The target is an RNA polymerase sigma-70 region 4 domain-containing protein from Bacteroidota.

Target sequence: MNGNHNELEAFRKNPNHVVSGIYQTCRPKFIGWGKDATRISVHDLADIFQNAVIIMVLNLESGRLSELIGTLCTYLFGIGKNLVQAFRRKQGRIGLPGDEAFPLTRETDAGIEDAMITAETDAQLWSKVDALGEPGRSLIILTYKEGLNSQEIAEVMGYSSPEVVRQLRKRCLDKIRKS

Starting minibinder: MTELQKKAIEFYEKIKEQMKENPDLIEAIRLLGRVQAVRFRLQARKEAAESSDSEESEEEVKQFDEMIELMEEAKELLIKAIEENAEEEEEEEE

All structures and binding effects here are computed, not measured.

Q: What do the binder substitutions p.Leu25His and p.Arg34Tyr do to target engagement?

A: Predicted engagement is far weaker. In the starting design, Leu25 on helix 2 rests against target Val19 and Ser20, while Arg34 forms a salt bridge with target Asp122. The variant has no reliable pose. Losing either the hydrophobic contact or the charge pair could be responsible.

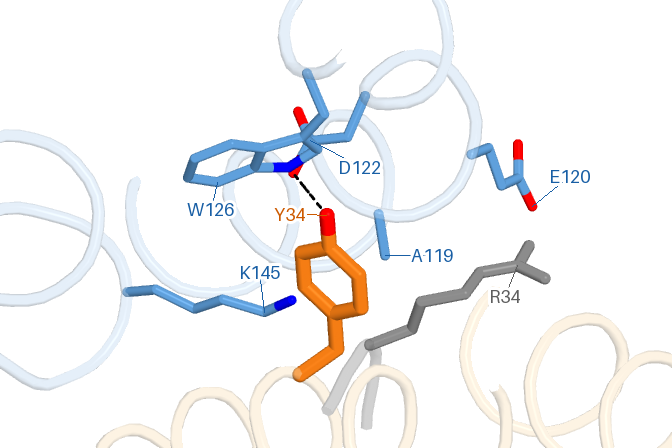
Substitution p.Arg34Tyr, old side chain gray and new orange, with target Ala119 and Asp122 in blue. Dashes in these pictures mark polar contacts in a single prediction; only those that persist from model to model count as bonds in the text.

Q: Does a variant with p.Arg30Glu and p.Leu32Ile outperform the running best?

A: No, it is predicted to underperform badly, with no dependable placement. Glu30 puts a like charge where arginine pairs with target Glu61, and Ile32 reshapes the side chain lying against target Gln50 and Ile54. Repulsion is plausible, but neither helix 2 substitution is tested alone.

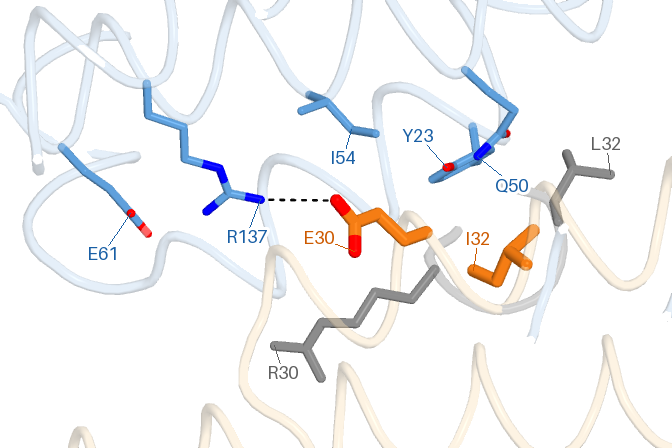
Substitutions p.Arg30Glu and p.Leu32Ile with target Gln50, Ile54 and Glu61.

Q: The substitution p.Ile26Asn would impair recognition of the target. True?

A: True, predicted recognition suffers greatly. Early in helix 2, Ile26 nestles among target Pro15, Asn16, Val19 and Val57. Polar asparagine probably suits this largely hydrophobic patch poorly, and no convincing pose emerges.

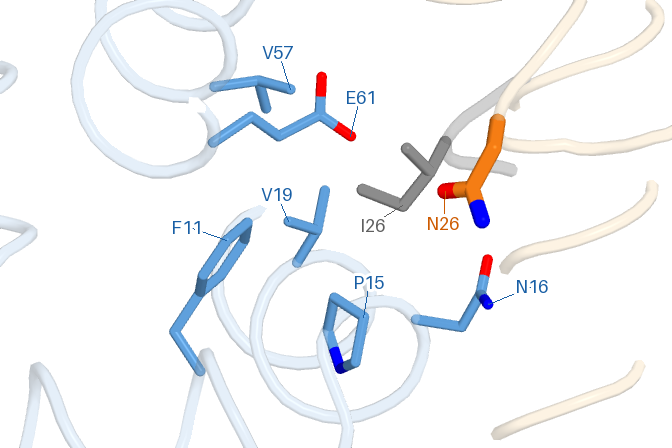
Substitution p.Ile26Asn, laid onto the earlier pose, with target Pro15, Val19 and Val57.

Q: Imagine the running best with only p.Ile82Tyr added. How would its affinity compare?

A: Predicted affinity is much lower. Ile82 on helix 3 leans on target Tyr23, whereas the variant cannot be placed reliably. A bulky ring may not fit there.

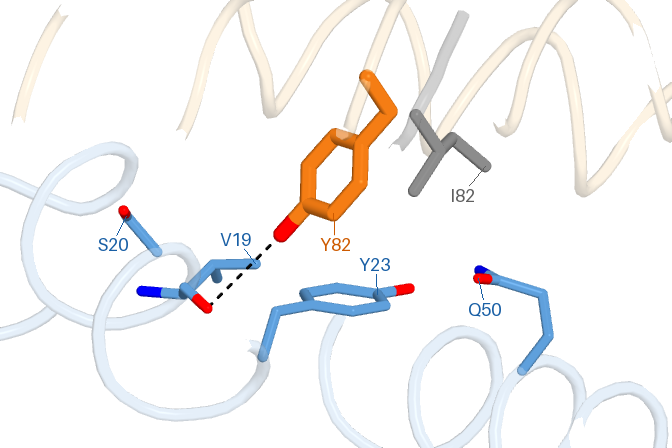
Substitution p.Ile82Tyr with target Val19, Ser20 and Tyr23.

Q: Would a variant with p.Asp24His and p.Arg34Tyr bind more weakly or more strongly?

A: More weakly, by prediction. Loop residue Asp24 hydrogen-bonds to target Asn16, which histidine only grazes. Tyr34 trades the salt bridge to target Asp122 for a hydrogen bond and touches target Phe102, Thr118 and Ala119 as the binder moves. Both Tyr34 variants fare worse, though each carries another substitution.

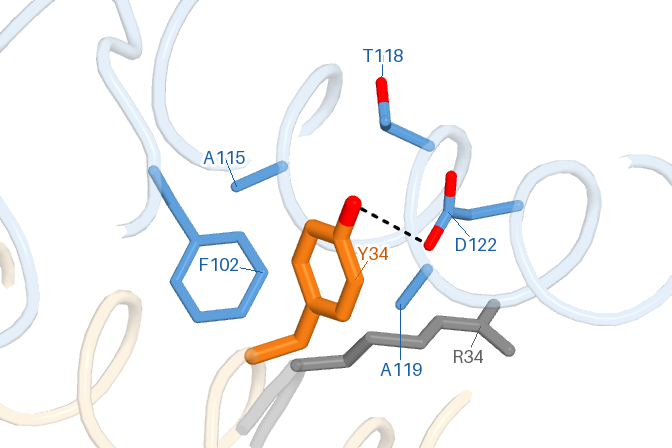
Substitution p.Arg34Tyr, with the old binder laid onto the new pose, and target Phe102, Thr118 and Asp122.

Q: Does binding survive p.Leu25Gln intact?

A: No, modelled binding weakens sharply, leaving no trustworthy pose. This isolates position 25: leucine's hydrophobic fit against target Val19 and Ser20 appears important, consistent with the earlier histidine variant.

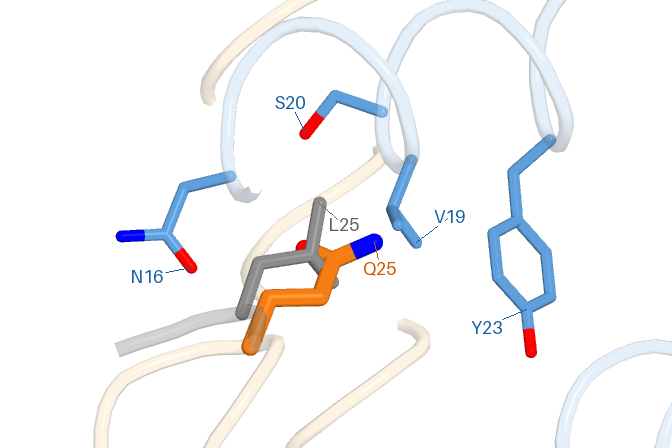
Substitution p.Leu25Gln with target Asn16, Val19 and Ser20.

Q: Predict the consequence of p.Gly33Gln for target engagement.

A: Weaker engagement is expected. Gly33 on helix 2 hardly reaches target Ile54. Glutamine makes that contact, but the binder shifts, and its Leu4 and Ala8 leave target Met116. The added bulk may disturb how the helix sits.

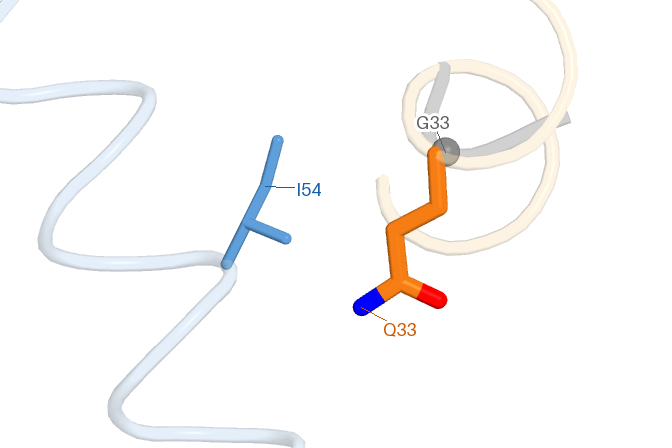
Substitution p.Gly33Gln, with the old binder laid onto the new pose, and target Ile54.

Q: Does a variant with p.Ala44Met and p.Phe64Tyr outperform the running best?

A: Yes, it is predicted to bind better and becomes the running best. Neither Met44 on helix 2 nor Tyr64 on helix 3 touches the target consistently; of their predecessors, Phe64 merely brushes target Asp109 and Ile112. The pose shifts, and binder Leu4 and Ala8 again leave target Met116. These contacts do not explain the gain.

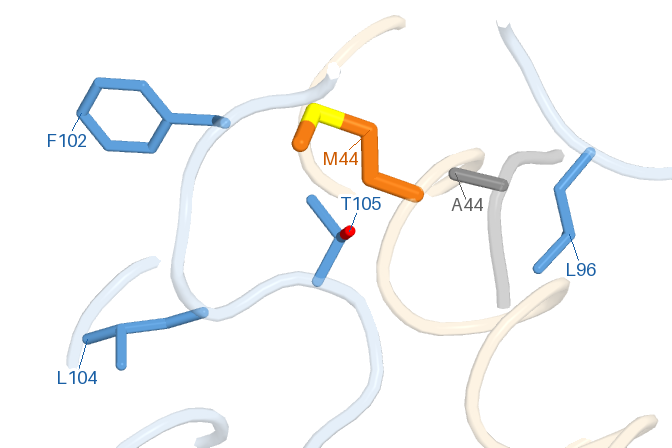
Substitution p.Ala44Met with target Leu96, Phe102 and Leu104.

Q: Adding p.Ala86Ile would impair recognition. True?

A: Not true; predicted recognition improves, and the substitution is kept. On helix 3, Ala86 touches target Ser20 and Tyr23, with a backbone hydrogen bond to the serine. Isoleucine retains only the tyrosine contact, while binder Glu83 gains a salt bridge to target Arg27. That bridge, or better coverage of the ring, may explain the improvement.

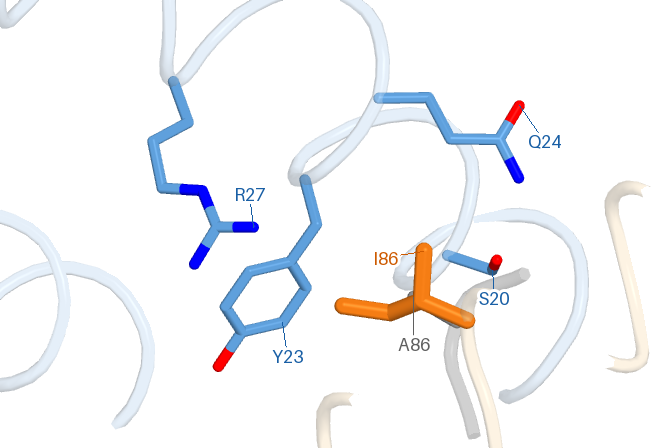
Substitution p.Ala86Ile with target Ser20, Tyr23 and Arg27.

Q: Suppose only p.Ile86Val separates a variant from the running best. How does its affinity compare?

A: Computed affinity is comparable, and Ile86 stays. Valine still meets target Tyr23 and adds target Gln24. Binder Glu83 loses its salt bridge, while Met44 reaches target Trp126. Either branched hydrophobic residue seems adequate.

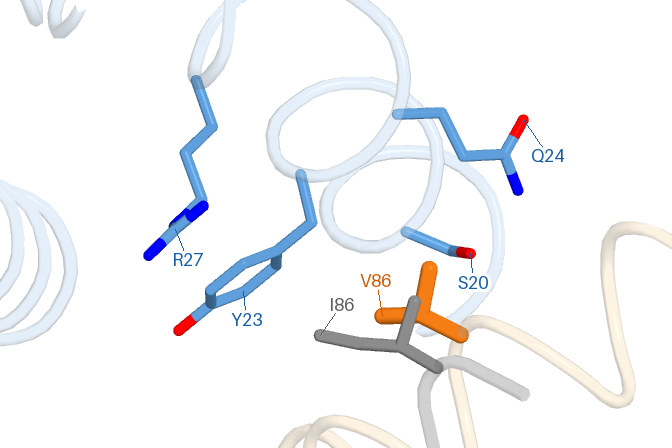
Substitution p.Ile86Val with target Tyr23, Gln24 and Arg27.

Q: Would the p.Glu89Ile variant bind more weakly or more strongly?

A: Neither, by prediction, so Glu89 stays. On helix 3, isoleucine keeps glutamate's contact with target Ser20 and adds target Asn16 as the pose shifts. The negative charge appears dispensable.

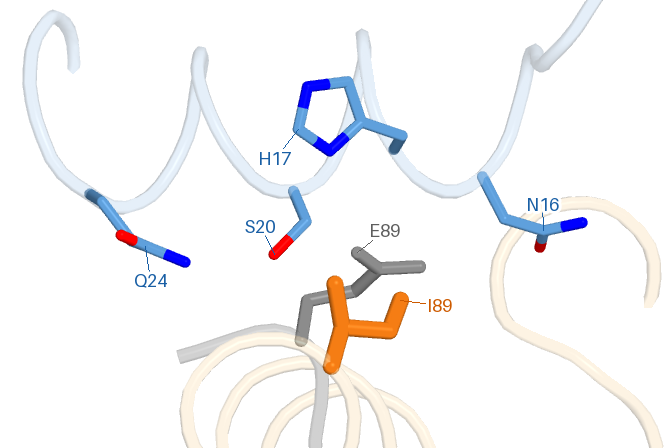
Substitution p.Glu89Ile with target Asn16 and Ser20.

Q: Does binding survive p.Arg30Ile and p.Ile86Thr intact?

A: No, predicted binding falls steeply. Ile30 touches target Glu61 but cannot form arginine's salt bridge. The more polar Thr86 lies against target Ser20 and Tyr23, the binder moves, and its Glu83 loses target Arg27. Both variants lacking Arg30 fare very poorly, which implicates its charge without isolating it.

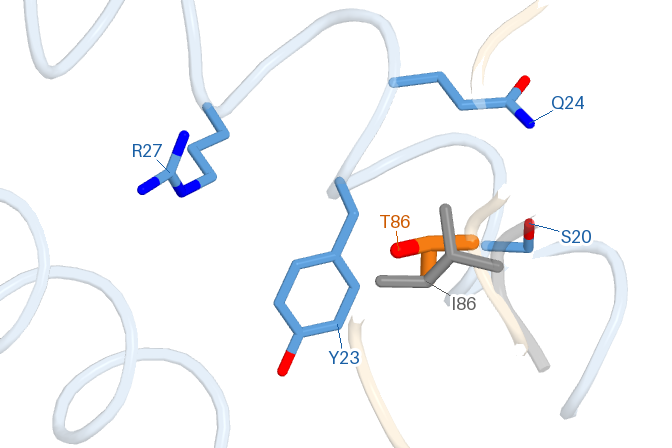
Substitution p.Ile86Thr with target Ser20, Tyr23 and Arg27.

Q: Predict the consequence of p.Arg41Met and p.Arg45Ala for target engagement.

A: Stronger engagement is expected, and both join the running best. These helix 2 arginines start out paired with target Glu107 and Asp109, but now lie elsewhere without salt bridges: Arg41 against target Trp126, Arg45 against target Asp122 and Ala123. Met41 spreads over target Trp126, Val129 and Asp130, while Ala45 keeps target Ala123. Binder Arg34 and Ala37 also reach target Arg137. Nonpolar side chains probably suit this surface better, though neither substitution can be credited alone.

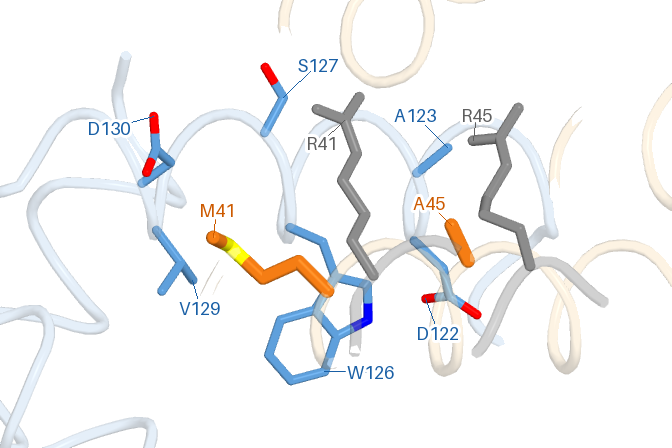
Substitutions p.Arg41Met and p.Arg45Ala with target Ala123, Trp126 and Val129.

Q: Does the p.Glu93Ser variant outperform the running best?

A: No, they are predicted to perform alike, and Glu93 stays. At the end of helix 3, serine gives up glutamate's contact with target His17, and binder Ala45 loses target Ala123. Both contacts seem expendable.

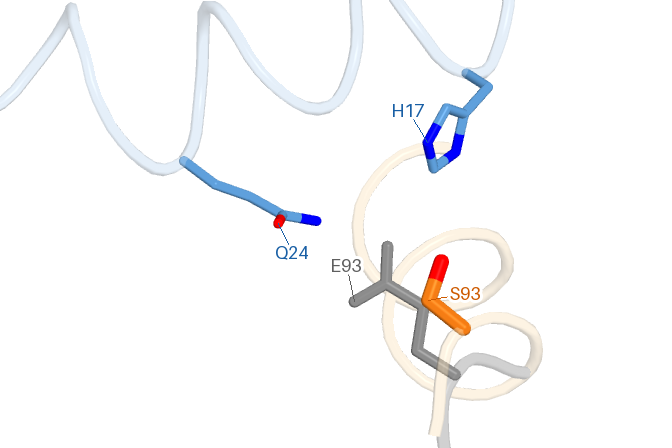
Substitution p.Glu93Ser with target His17 and Gln24.

Q: Together, p.Asp24Gly and p.Gln36Asn would impair recognition. True?

A: Not true; modelled recognition holds steady, and neither is kept. On helix 2, the shorter Asn36 preserves the hydrogen bond to target Asn51. Target Asn16 loses its hydrogen bonds with binder position 24 and the Leu25 backbone, apparently at little cost.

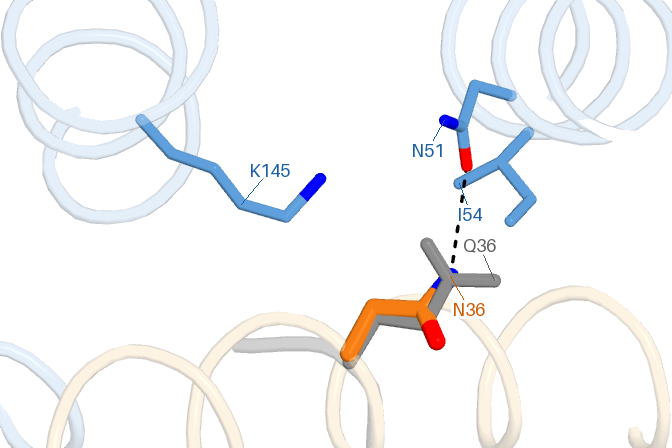
Substitution p.Gln36Asn with target Asn51, Ile54 and Lys145.

The best design carries p.Arg41Met, p.Ala44Met, p.Arg45Ala, p.Phe64Tyr and p.Ala86Ile, and is predicted to bind far better than the start.

Final sequence: MTELQKKAIEFYEKIKEQMKENPDLIEAIRLLGRVQAVRFMLQMAKEAAESSDSEESEEEVKQYDEMIELMEEAKELLIKAIEENIEEEEEEEE

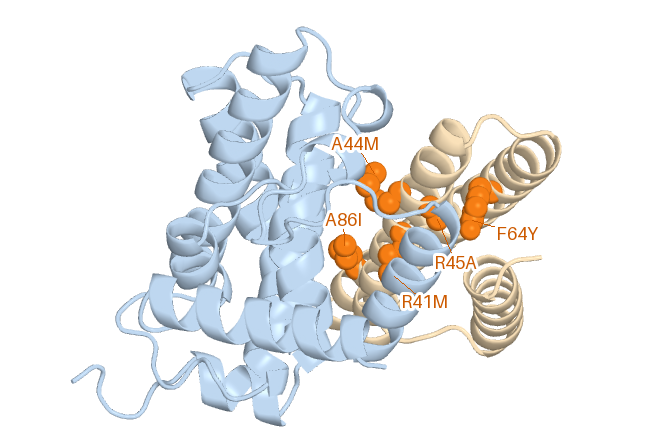
The final complex, target pale blue and binder pale orange, with substituted side chains as orange spheres.

The predictions favor aliphatic side chains at binder positions 25, 26, 29 and 32, covering target Val19, Ile54 and Val57. Against target Tyr23, they favor isoleucine at 82 and isoleucine or valine at 86. Binder Phe40, Met41 and Met44 form a further nonpolar patch on target Trp126, with a small Ala45 alongside. Polar support comes from binder Arg30 with target Glu61, Arg34 with target Asp130, and an amide at 36 with target Asn51. Positions 29 and 40 are judged from contacts alone, while 89 and 93 tolerate the changes tried.

The predictions argue against polar residues at binder positions 25 and 26, tyrosine at 82 and glutamine's bulk at 33. Less certainly, because those substitutions always come in pairs, they also argue against replacing Arg30 or Arg34.